Mutating a minibinder against a Bacteroides cellulosilyticus acyltransferase

The target was an acyltransferase from Bacteroides cellulosilyticus, possibly a single domain of it.

Target sequence: MFEFLIDLKSFIRSILFCFRYLPLSLAVKVPIKLGKNVKVEKLRRGQLKFNKVFGRYQIILGDFGSPALQCFDTTLYVDDGASIIFNGFAIIAEGTSIRADYLSVIEFGDNFYCNKNCYFRSSNRIKFGDNNLLGWNITMNTTDGHSVYINGVLKQNSGPILIGDNVWVSSFCVLGKGVEIADGCVISQGSIVTKKISSCHTLVGGVPAKVISYNVDWKR

Starting binder sequence: MIDEEDVEELADLMQERIEEYAEAGLSVSPLDPDVMADQLGLSPEARRQFEAFMERVQERRRERS

A model of the two together, with the target as the first chain:
């Protein structure tokens, strides 16, 4: 691999972030490249965890993404006792924000990519397997956030989101509480997924999302 | 171009880390710019830029003592 020229301003920003929020033994490796428009609303040292450390800029946070797409600032909010876990390389593009509530976890598998303006909120657990590709403007939220009563009975309002390996989630999808997506699935653009997709290599789509085809493959 | 606000911030962060490691009895050799540059796999030009920045940071730390 050819060595890339350093953009010094980006490098220094990344050094400062890594030194502020990572244990020193990890910080000196500068494993996170920080984009220019990232706001840290709440984060304590040690909450960004690495199961594997490959080297400099292993994680891209708040940079890259489709050209011309307008986006918000990236916001990072990690509540007390919560963790963000990286299992390899990940790109979390401009405008994509992460919220991990009290004691919750968000875990990224290797070779993860998400485009601009996504929102990942965990009240318990969001887990991505390896080789996942996400479009822009995707929302994943493990909780309704508030209580809902139906006929006077409190409705279950939260559940983990578990995404397998080699899943492609197209742009403008919403994944709700308790959703599980089996390996190799494709979620078509604009879908609202409310149920578990247990069959591998399945194309689903719609509002609410339903199976469209079986025996599906996709390539990046 | 070296931003003096970045120099001030890293000088603060480095001092905090050195104090934490000293209190824990741990080595601070990973903060040596040569060690960091090797660990980061910097090209000769990138290494010169990094070392210039780190020298400015270390000057600032010395000015505070």
């Amino acid at each position: 691999m050819f060595e890339f020229l350093i953009d010094l301003k980006s490098f220094i920003r990344s050094i400062l972030f890594c030194f502020r929020y990572l244990p020193l033994s990890l910080a000196v490796k500068v494993p996170i490249k920080l984009g220019k428009n990232v706001k840290v609303e709440k984060l304590r040292r040690g909450q960004l965890k690495f199961n594997k450390v490959f080297g400099r800029y292993q994680i891209i946070l708040g940079d890259f993404g489709s050209p011309a797409l307008q986006c918000f600032d990236t916001t990072l909010y990690v509540d007390d006792g919560a963790s963000i876990i990286f299992n390899g390389f990940a790109i979390i593009a401009e405008g994509t924000s992460i919220r991990a509530d009290y004691l919750s976890v968000i875990e990224f598998g290797d070779n993860f990519y998400c485009n601009k303006n996504c929102y990942f909120r965990s009240s318990n657990r969001i887990k991505f397997g390896d080789n996942n590709l996400l479009g822009w403007n995707i929302t994943m939220n493990t909780t309704d956030g508030h209580s809902v009563y139906i006929n006077g009975v409190l409705k279950q309002n939260s559940g983990p989101i578990l995404i397998g390996d080699n899943v492609w989630v197209s742009s403008f999808c919403v994944l709700g509480k308790g959703v599980e997506i089996a390996d190799g699935c494709v979620i078509s653009q604009g879908s609202i997924v409310t149920k578990k997709i247990s069959s591998c290599h399945t194309l689903v789509g719609g509002v609410p999302a339903k199976v469209i085809s079986y025996n599906v493959d996709w390539k990046r | 171009m070296i931003d003096e606000e970045d120099v001030e911030e890293l000088a603060d962060l480095m001092q905090e880390r050195i104090e934490e490691y000293a209190e824990a009895g741990l080595s601070v050799s990973p903060l040596d710019p040569d060690v960091m540059a090797d660990q980061l796999g910097l090209s000769p030009e990138a290494r010169r830029q990094f070392e210039a920045f780190m020298e400015r940071v270390q000057e600032r730390r010395r000015e505070r003592s």

All structures and binding outcomes here were computed, and none was checked by experiment.

The first variant combined Asp6→Ile and Gln39→Glu. In the binder's first helix, Asp6 lay against target Ile12 and Leu16, while Gln39, in the second, only grazed target Lys29. The variant was predicted to bind far more weakly than the start, which remained the baseline. No reliable binding arrangement emerged, so the contacts could not show which mutation was responsible.

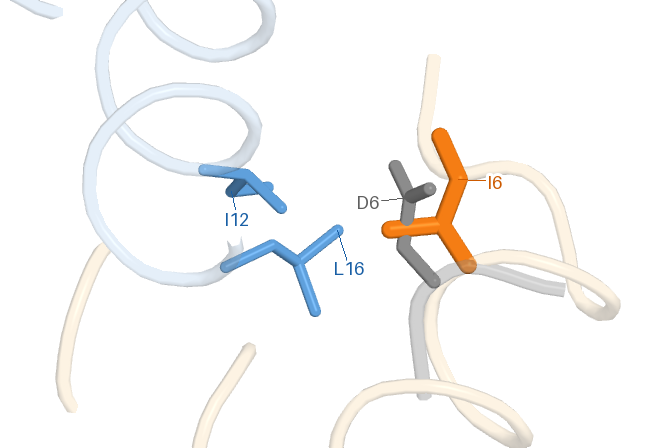
Asp6→Ile beside target Ile12 and Leu16, with the old side chain gray, the new one orange and target residues blue. The close-ups each come from a single predicted structure, whose polar contacts are dashed; the description keeps to bonds found in a majority of the models.

Next came Glu9→Gln and Leu31→Ala. Binder Glu9, in the first helix, touched target Leu16 and formed a salt bridge with Arg20, and the loop residue Leu31 rested on target Phe19 and Leu24. The modelled interface deteriorated, and both mutations were dropped. Gln9 kept the leucine contact but replaced the salt bridge with a hydrogen bond, and Ala31 reached only target Phe19. Losing the charge pair, the nonpolar coverage or both could explain the result.

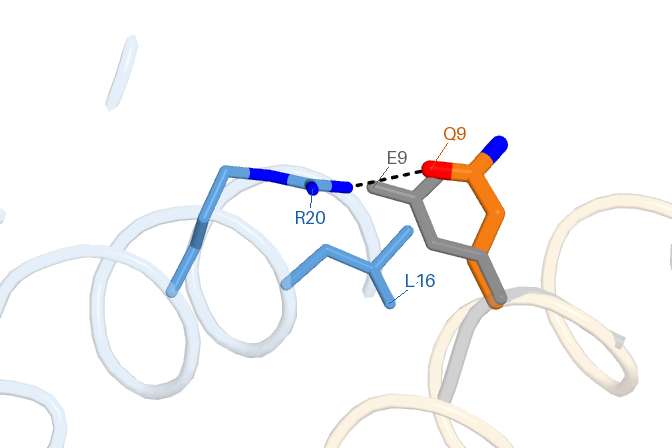
Glu9→Gln with target Leu16 and Arg20.

Arg17→His was tried with Gln39→Ala. From the first helix, binder Arg17 hydrogen-bonded to the backbone of target Phe19 and Leu22 and lay against target Phe19, Leu24 and Arg45; Gln39 had only its glancing contact. This variant was superior by the score and became the baseline. His17 kept the bond to target Phe19 and contacted Pro23, Leu24 and Arg45, while Ala39 made no lasting contact. Binder Met14 gained target Phe19, and binder Leu40 lost target Phe11. A mostly neutral histidine plausibly relieved repulsion from target Arg45, although the two mutations were not separated.

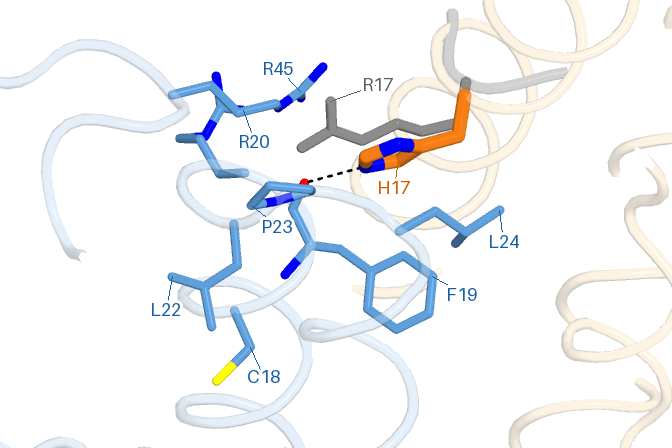
Arg17→His among target Phe19, Leu22, Pro23, Leu24 and Arg45.

The following variant carried Asp6→Glu and Leu40→Pro. Asp6 touched target Ile12 and Leu16. Leu40, in the binder's second helix, contacted target Lys29, Val30 and Arg56, and its backbone hydrogen-bonded to that arginine. The modelled interface deteriorated sharply, and the baseline stood. The binder could not be placed with confidence. Proline in a helix was a natural suspect, but this pair alone could not establish the cause.

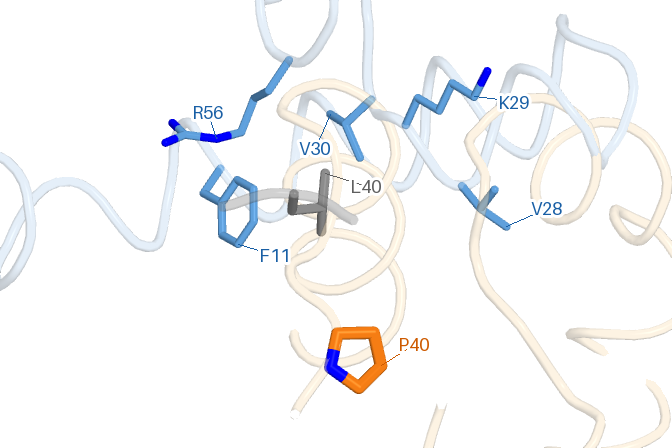
Leu40→Pro laid onto the earlier pose, near target Phe11, Lys29, Val30 and Arg56.

Leu40→Pro was then made alone, replacing the same leucine beside target Lys29, Val30 and Arg56. It was predicted to bind much more weakly and was discarded. Again there was no dependable pose, so proline was sufficient for the loss. It lacks the amide hydrogen that a helix uses, and it probably distorted this segment as well as removing leucine's packing.

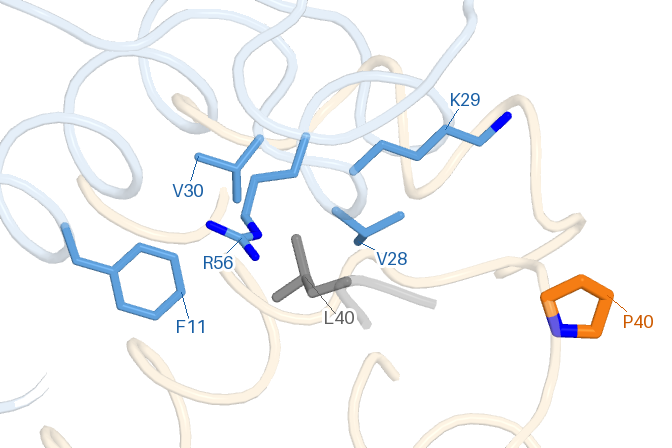
Leu40→Pro as a single mutation, overlaid on the earlier pose with target Lys29, Val30 and Arg56.

Leu42→Tyr and Glu45→Leu followed. The binder's loop residue Leu42 lay against target Phe11 and Arg56, and Glu45, in the third helix, brushed target Phe4. By the score the pair was far inferior, and it was not kept. Tyr42 touched target Phe11 and hydrogen-bonded to Arg56, and Leu45 settled on target Phe4, but the binder shifted. Binder Asp32 gained target Val28 as Pro30 lost it, Leu31 traded target Leu24 for Ile15, and Met36 left target Phe19. The new contacts may not have repaid the disturbed packing.

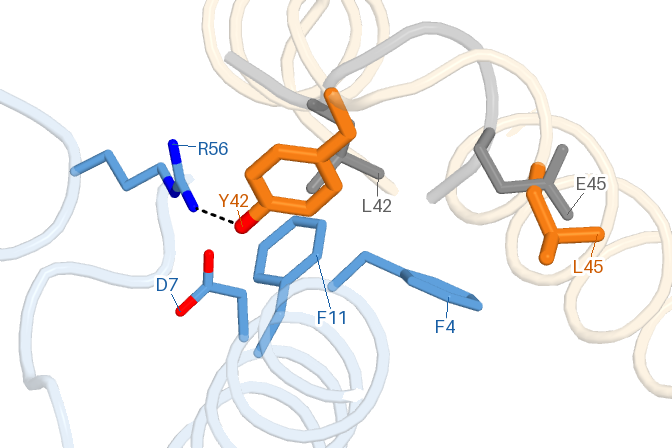
Leu42→Tyr and Glu45→Leu near target Phe4, Phe11 and Arg56, with the old binder laid onto the new pose.

Another variant paired Leu10→Ser with Phe50→Asp. Leu10, in the first helix, contacted target Ile15, Leu16 and Phe19, and Phe50, in the third, met target Phe11 and Ile15. Binding was predicted to be far weaker, leaving the baseline unchanged. No trustworthy complex was obtained. Both mutations put small polar groups where large nonpolar ones had faced a hydrophobic surface, so either could have undermined the interface or the binder's fold.

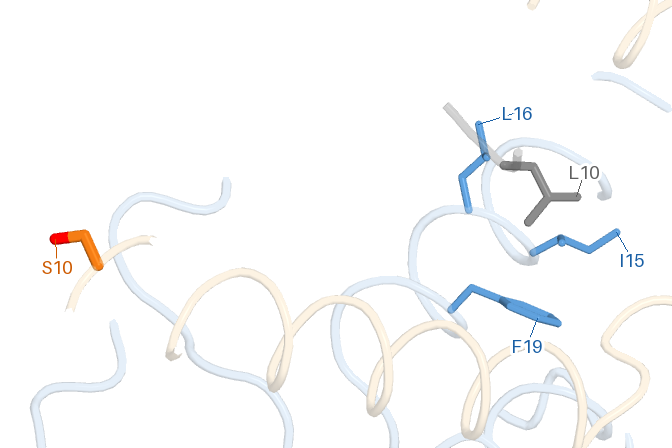
Leu10→Ser overlaid on the earlier pose, with target Ile15, Leu16 and Phe19.

Val35→Ile was combined with Phe53→Leu. Val35, in the second helix, had no persistent target contact, and Phe53, in the third, touched target Ile12. The modelled interface improved, and both mutations entered the baseline. Leu53 reached target Phe11 as well as Ile12, while Ile35 still made no steady contact. Binder Ile2 gained target Ile12 and Leu40 regained target Phe11, though Leu42 lost target Phe11 and Arg56, and Phe50 lost target Ile15. Leucine may have fitted this surface better than the ring, but Ile35 could also have helped within the binder.

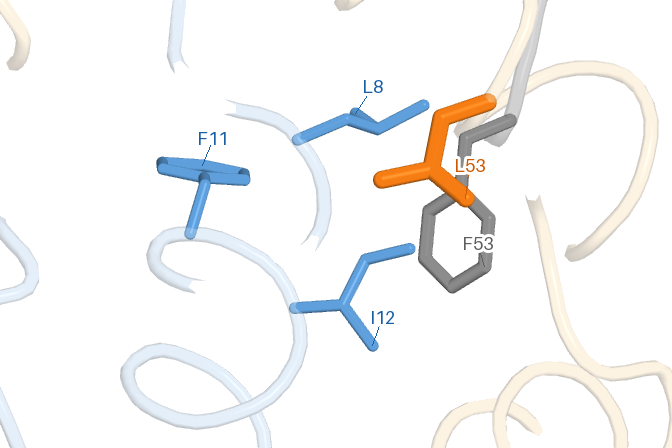
Phe53→Leu beside target Leu8, Phe11 and Ile12.

Glu45→Gly changed only the third-helix residue that brushed target Phe4. The variant was predicted to bind more tightly and was carried forward. Gly45 merely skimmed target Glu3, Phe4 and Leu5, but binder Arg48 gained a salt bridge with target Glu3. Removing a side chain and its negative charge may have let the target's acidic N-terminal stretch settle against the helix.

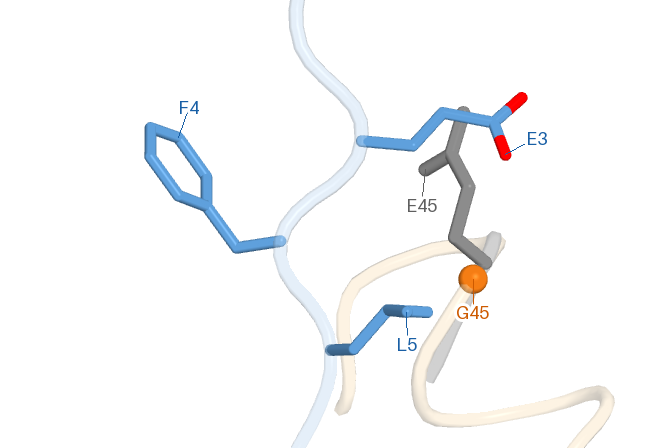
Glu45→Gly next to target Glu3, Phe4 and Leu5.

Asp6→Glu was next paired with Leu53→Phe. Asp6 lay on target Ile12 and Leu16, and Leu53 on target Phe11 and Ile12. The result was far inferior by the score, so neither was retained. Glu6 kept the same partners, whereas Phe53 touched only target Ile12. Binder Leu42 recovered target Phe11 and Phe50 recovered target Ile15, while Gln49 lost target Ile6. This was consistent with a preference for leucine at position 53, but the modest contact changes did not explain so large a drop, and Glu6 may have contributed.

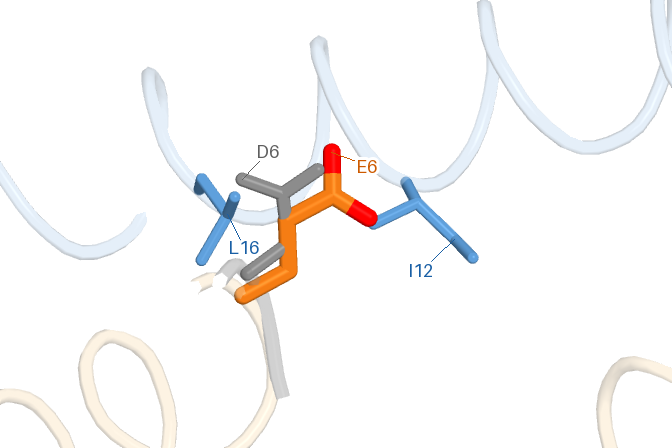
Asp6→Glu with target Ile12 and Leu16.

Leu13→Met altered a first-helix residue that sat against target Leu16, Phe19 and Arg20. The modelled interface deteriorated greatly, and leucine stayed. The binder adopted a different pose, with Met13 against target Ile12 and Arg13. Because methionine is also nonpolar, the original site probably depended on leucine's branched shape.

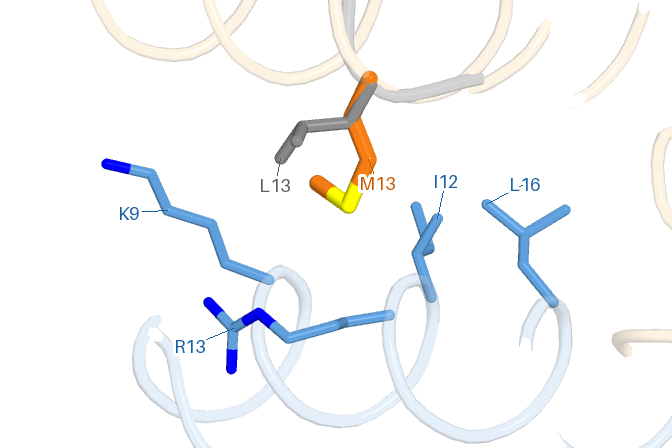
Leu13→Met near target Ile12, Arg13 and Leu16, with the old binder laid onto the new pose.

His17→Tyr and Leu40→Val were made together. His17 bonded to the backbone of target Phe19 and touched Pro23, Leu24 and Arg45. Leu40 contacted target Phe11, Lys29, Val30 and Arg56. This variant was predicted to bind far more weakly and was set aside. It gave no credible pose. Tyrosine may have been too bulky, or valine too short and poorly suited to a helix, but their effects could not be told apart.

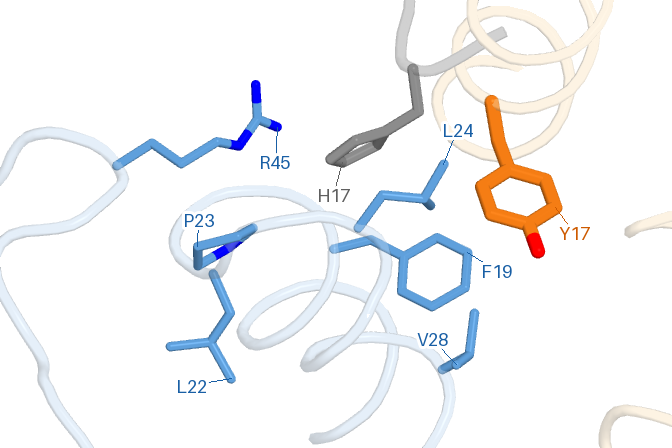
His17→Tyr among target Phe19, Pro23, Leu24 and Arg45.

His17→Arg came with Pro30→Glu. His17 held its site between target Phe19 and Arg45, and the binder's loop residue Pro30 rested on target Val28. The score placed this variant far below the baseline, which was kept. Arg17 bonded to the backbone of target Phe19 and Leu22 but again brought positive charge close to target Arg45. Glu30 still touched target Val28. Binder Glu16 lost its salt bridge to target Arg45, and Leu10 lost target Phe19. Charge repulsion and a loop loosened by the loss of proline were both plausible causes.

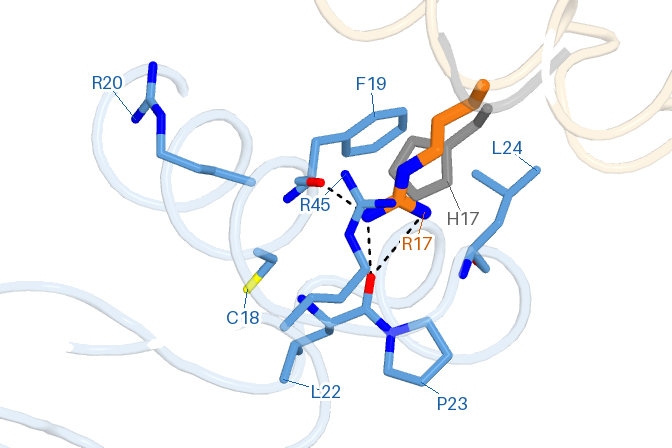
His17→Arg with target Phe19, Leu22, Leu24 and Arg45.

Leu13→Tyr was tested with Gln49→Tyr. Leu13 contacted target Leu16, Phe19 and Arg20, while Gln49, in the third helix, lay along target Leu5 and Ile6 and hydrogen-bonded to the latter's backbone. The modelled interface deteriorated severely, and the pair was rejected. No pose was reliable enough to interpret. A ring might have crowded position 13 or removed the hydrogen bond at position 49.

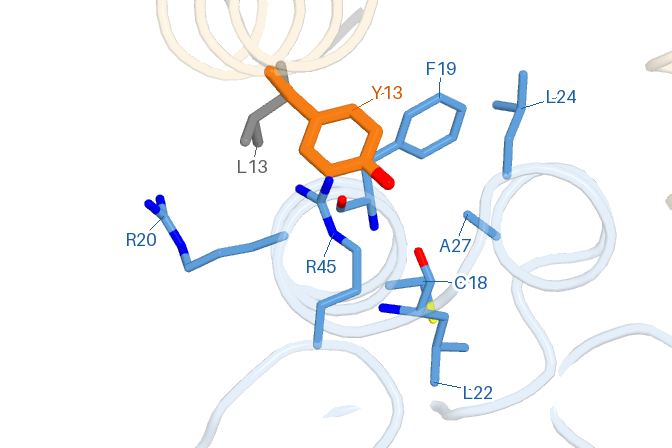
Leu13→Tyr laid onto the earlier pose, near target Phe19, Arg20, Leu24 and Arg45.

Leu13→Asp was joined by Ala46→Met. Leu13 occupied its site on target Leu16, Phe19 and Arg20. Ala46, in the third helix, touched target Ile6 and shared a backbone hydrogen bond with target Phe4. The variant was predicted to bind much more weakly and was not adopted. Asp13 scarcely reached target Leu16, and Met46 lay on target Phe4 without alanine's former contacts. Binder Asp6 lost target Ile12, Leu10 lost target Leu16, and Ser43 lost its bond to target Phe4, although Leu42 gained target Phe11 and Gln49 gained target Phe4. Aspartate probably suited the nonpolar patch poorly, and methionine may have held the backbones apart.

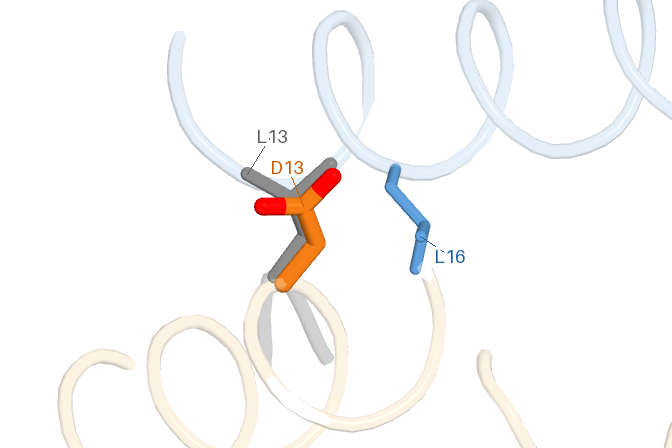
Leu13→Asp beside target Leu16, with the old binder laid onto the new pose.

The best design overall carried Arg17→His, Val35→Ile, Gln39→Ala, Glu45→Gly and Phe53→Leu, and was predicted to bind far more tightly than the start, with a confidently modelled interface.

Final binder sequence: MIDEEDVEELADLMQEHIEEYAEAGLSVSPLDPDIMADALGLSPGARRQFEALMERVQERRRERS

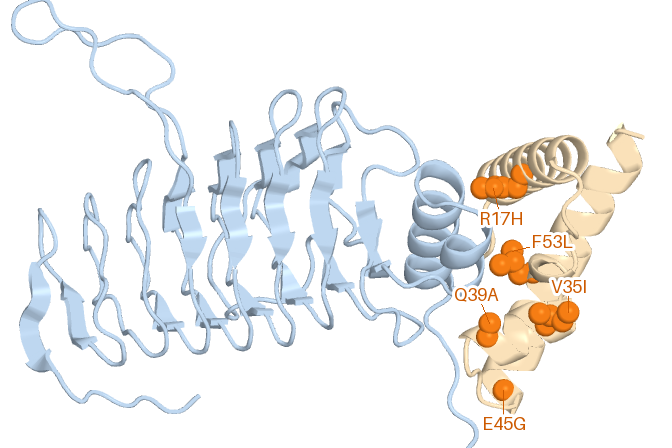
The final complex, with the target pale blue, the binder pale orange and side chains that differ from the start as orange spheres.

The predictions favored a binder that covered target Phe11, Ile12, Ile15, Leu16, Phe19 and Leu24 with well-fitted nonpolar side chains, chiefly binder Leu10, Leu13, Leu31, Met36, Leu40, Phe50 and Leu53. Shape appeared to matter at position 13, where even methionine changed the pose. Around this patch they favored complementary charges, with binder Glu9 facing target Arg20, Glu16 and Glu20 facing target Arg45, and Arg48 facing target Glu3. The better designs had histidine at position 17, bonding to the target backbone without a fixed positive charge. Along the target's N-terminal stretch, the best design used small residues, Gly45 and Ala46, flanked by hydrogen bonds from Ser43 and Gln49.

The predictions argued most directly against proline at binder position 40 and methionine at 13. Less certainly, because the mutations came in pairs, they disfavored polar residues at 10, 13 and 50, positive charge beside target Arg45, and bulkier side chains at 17, 42, 45, 46 and 49.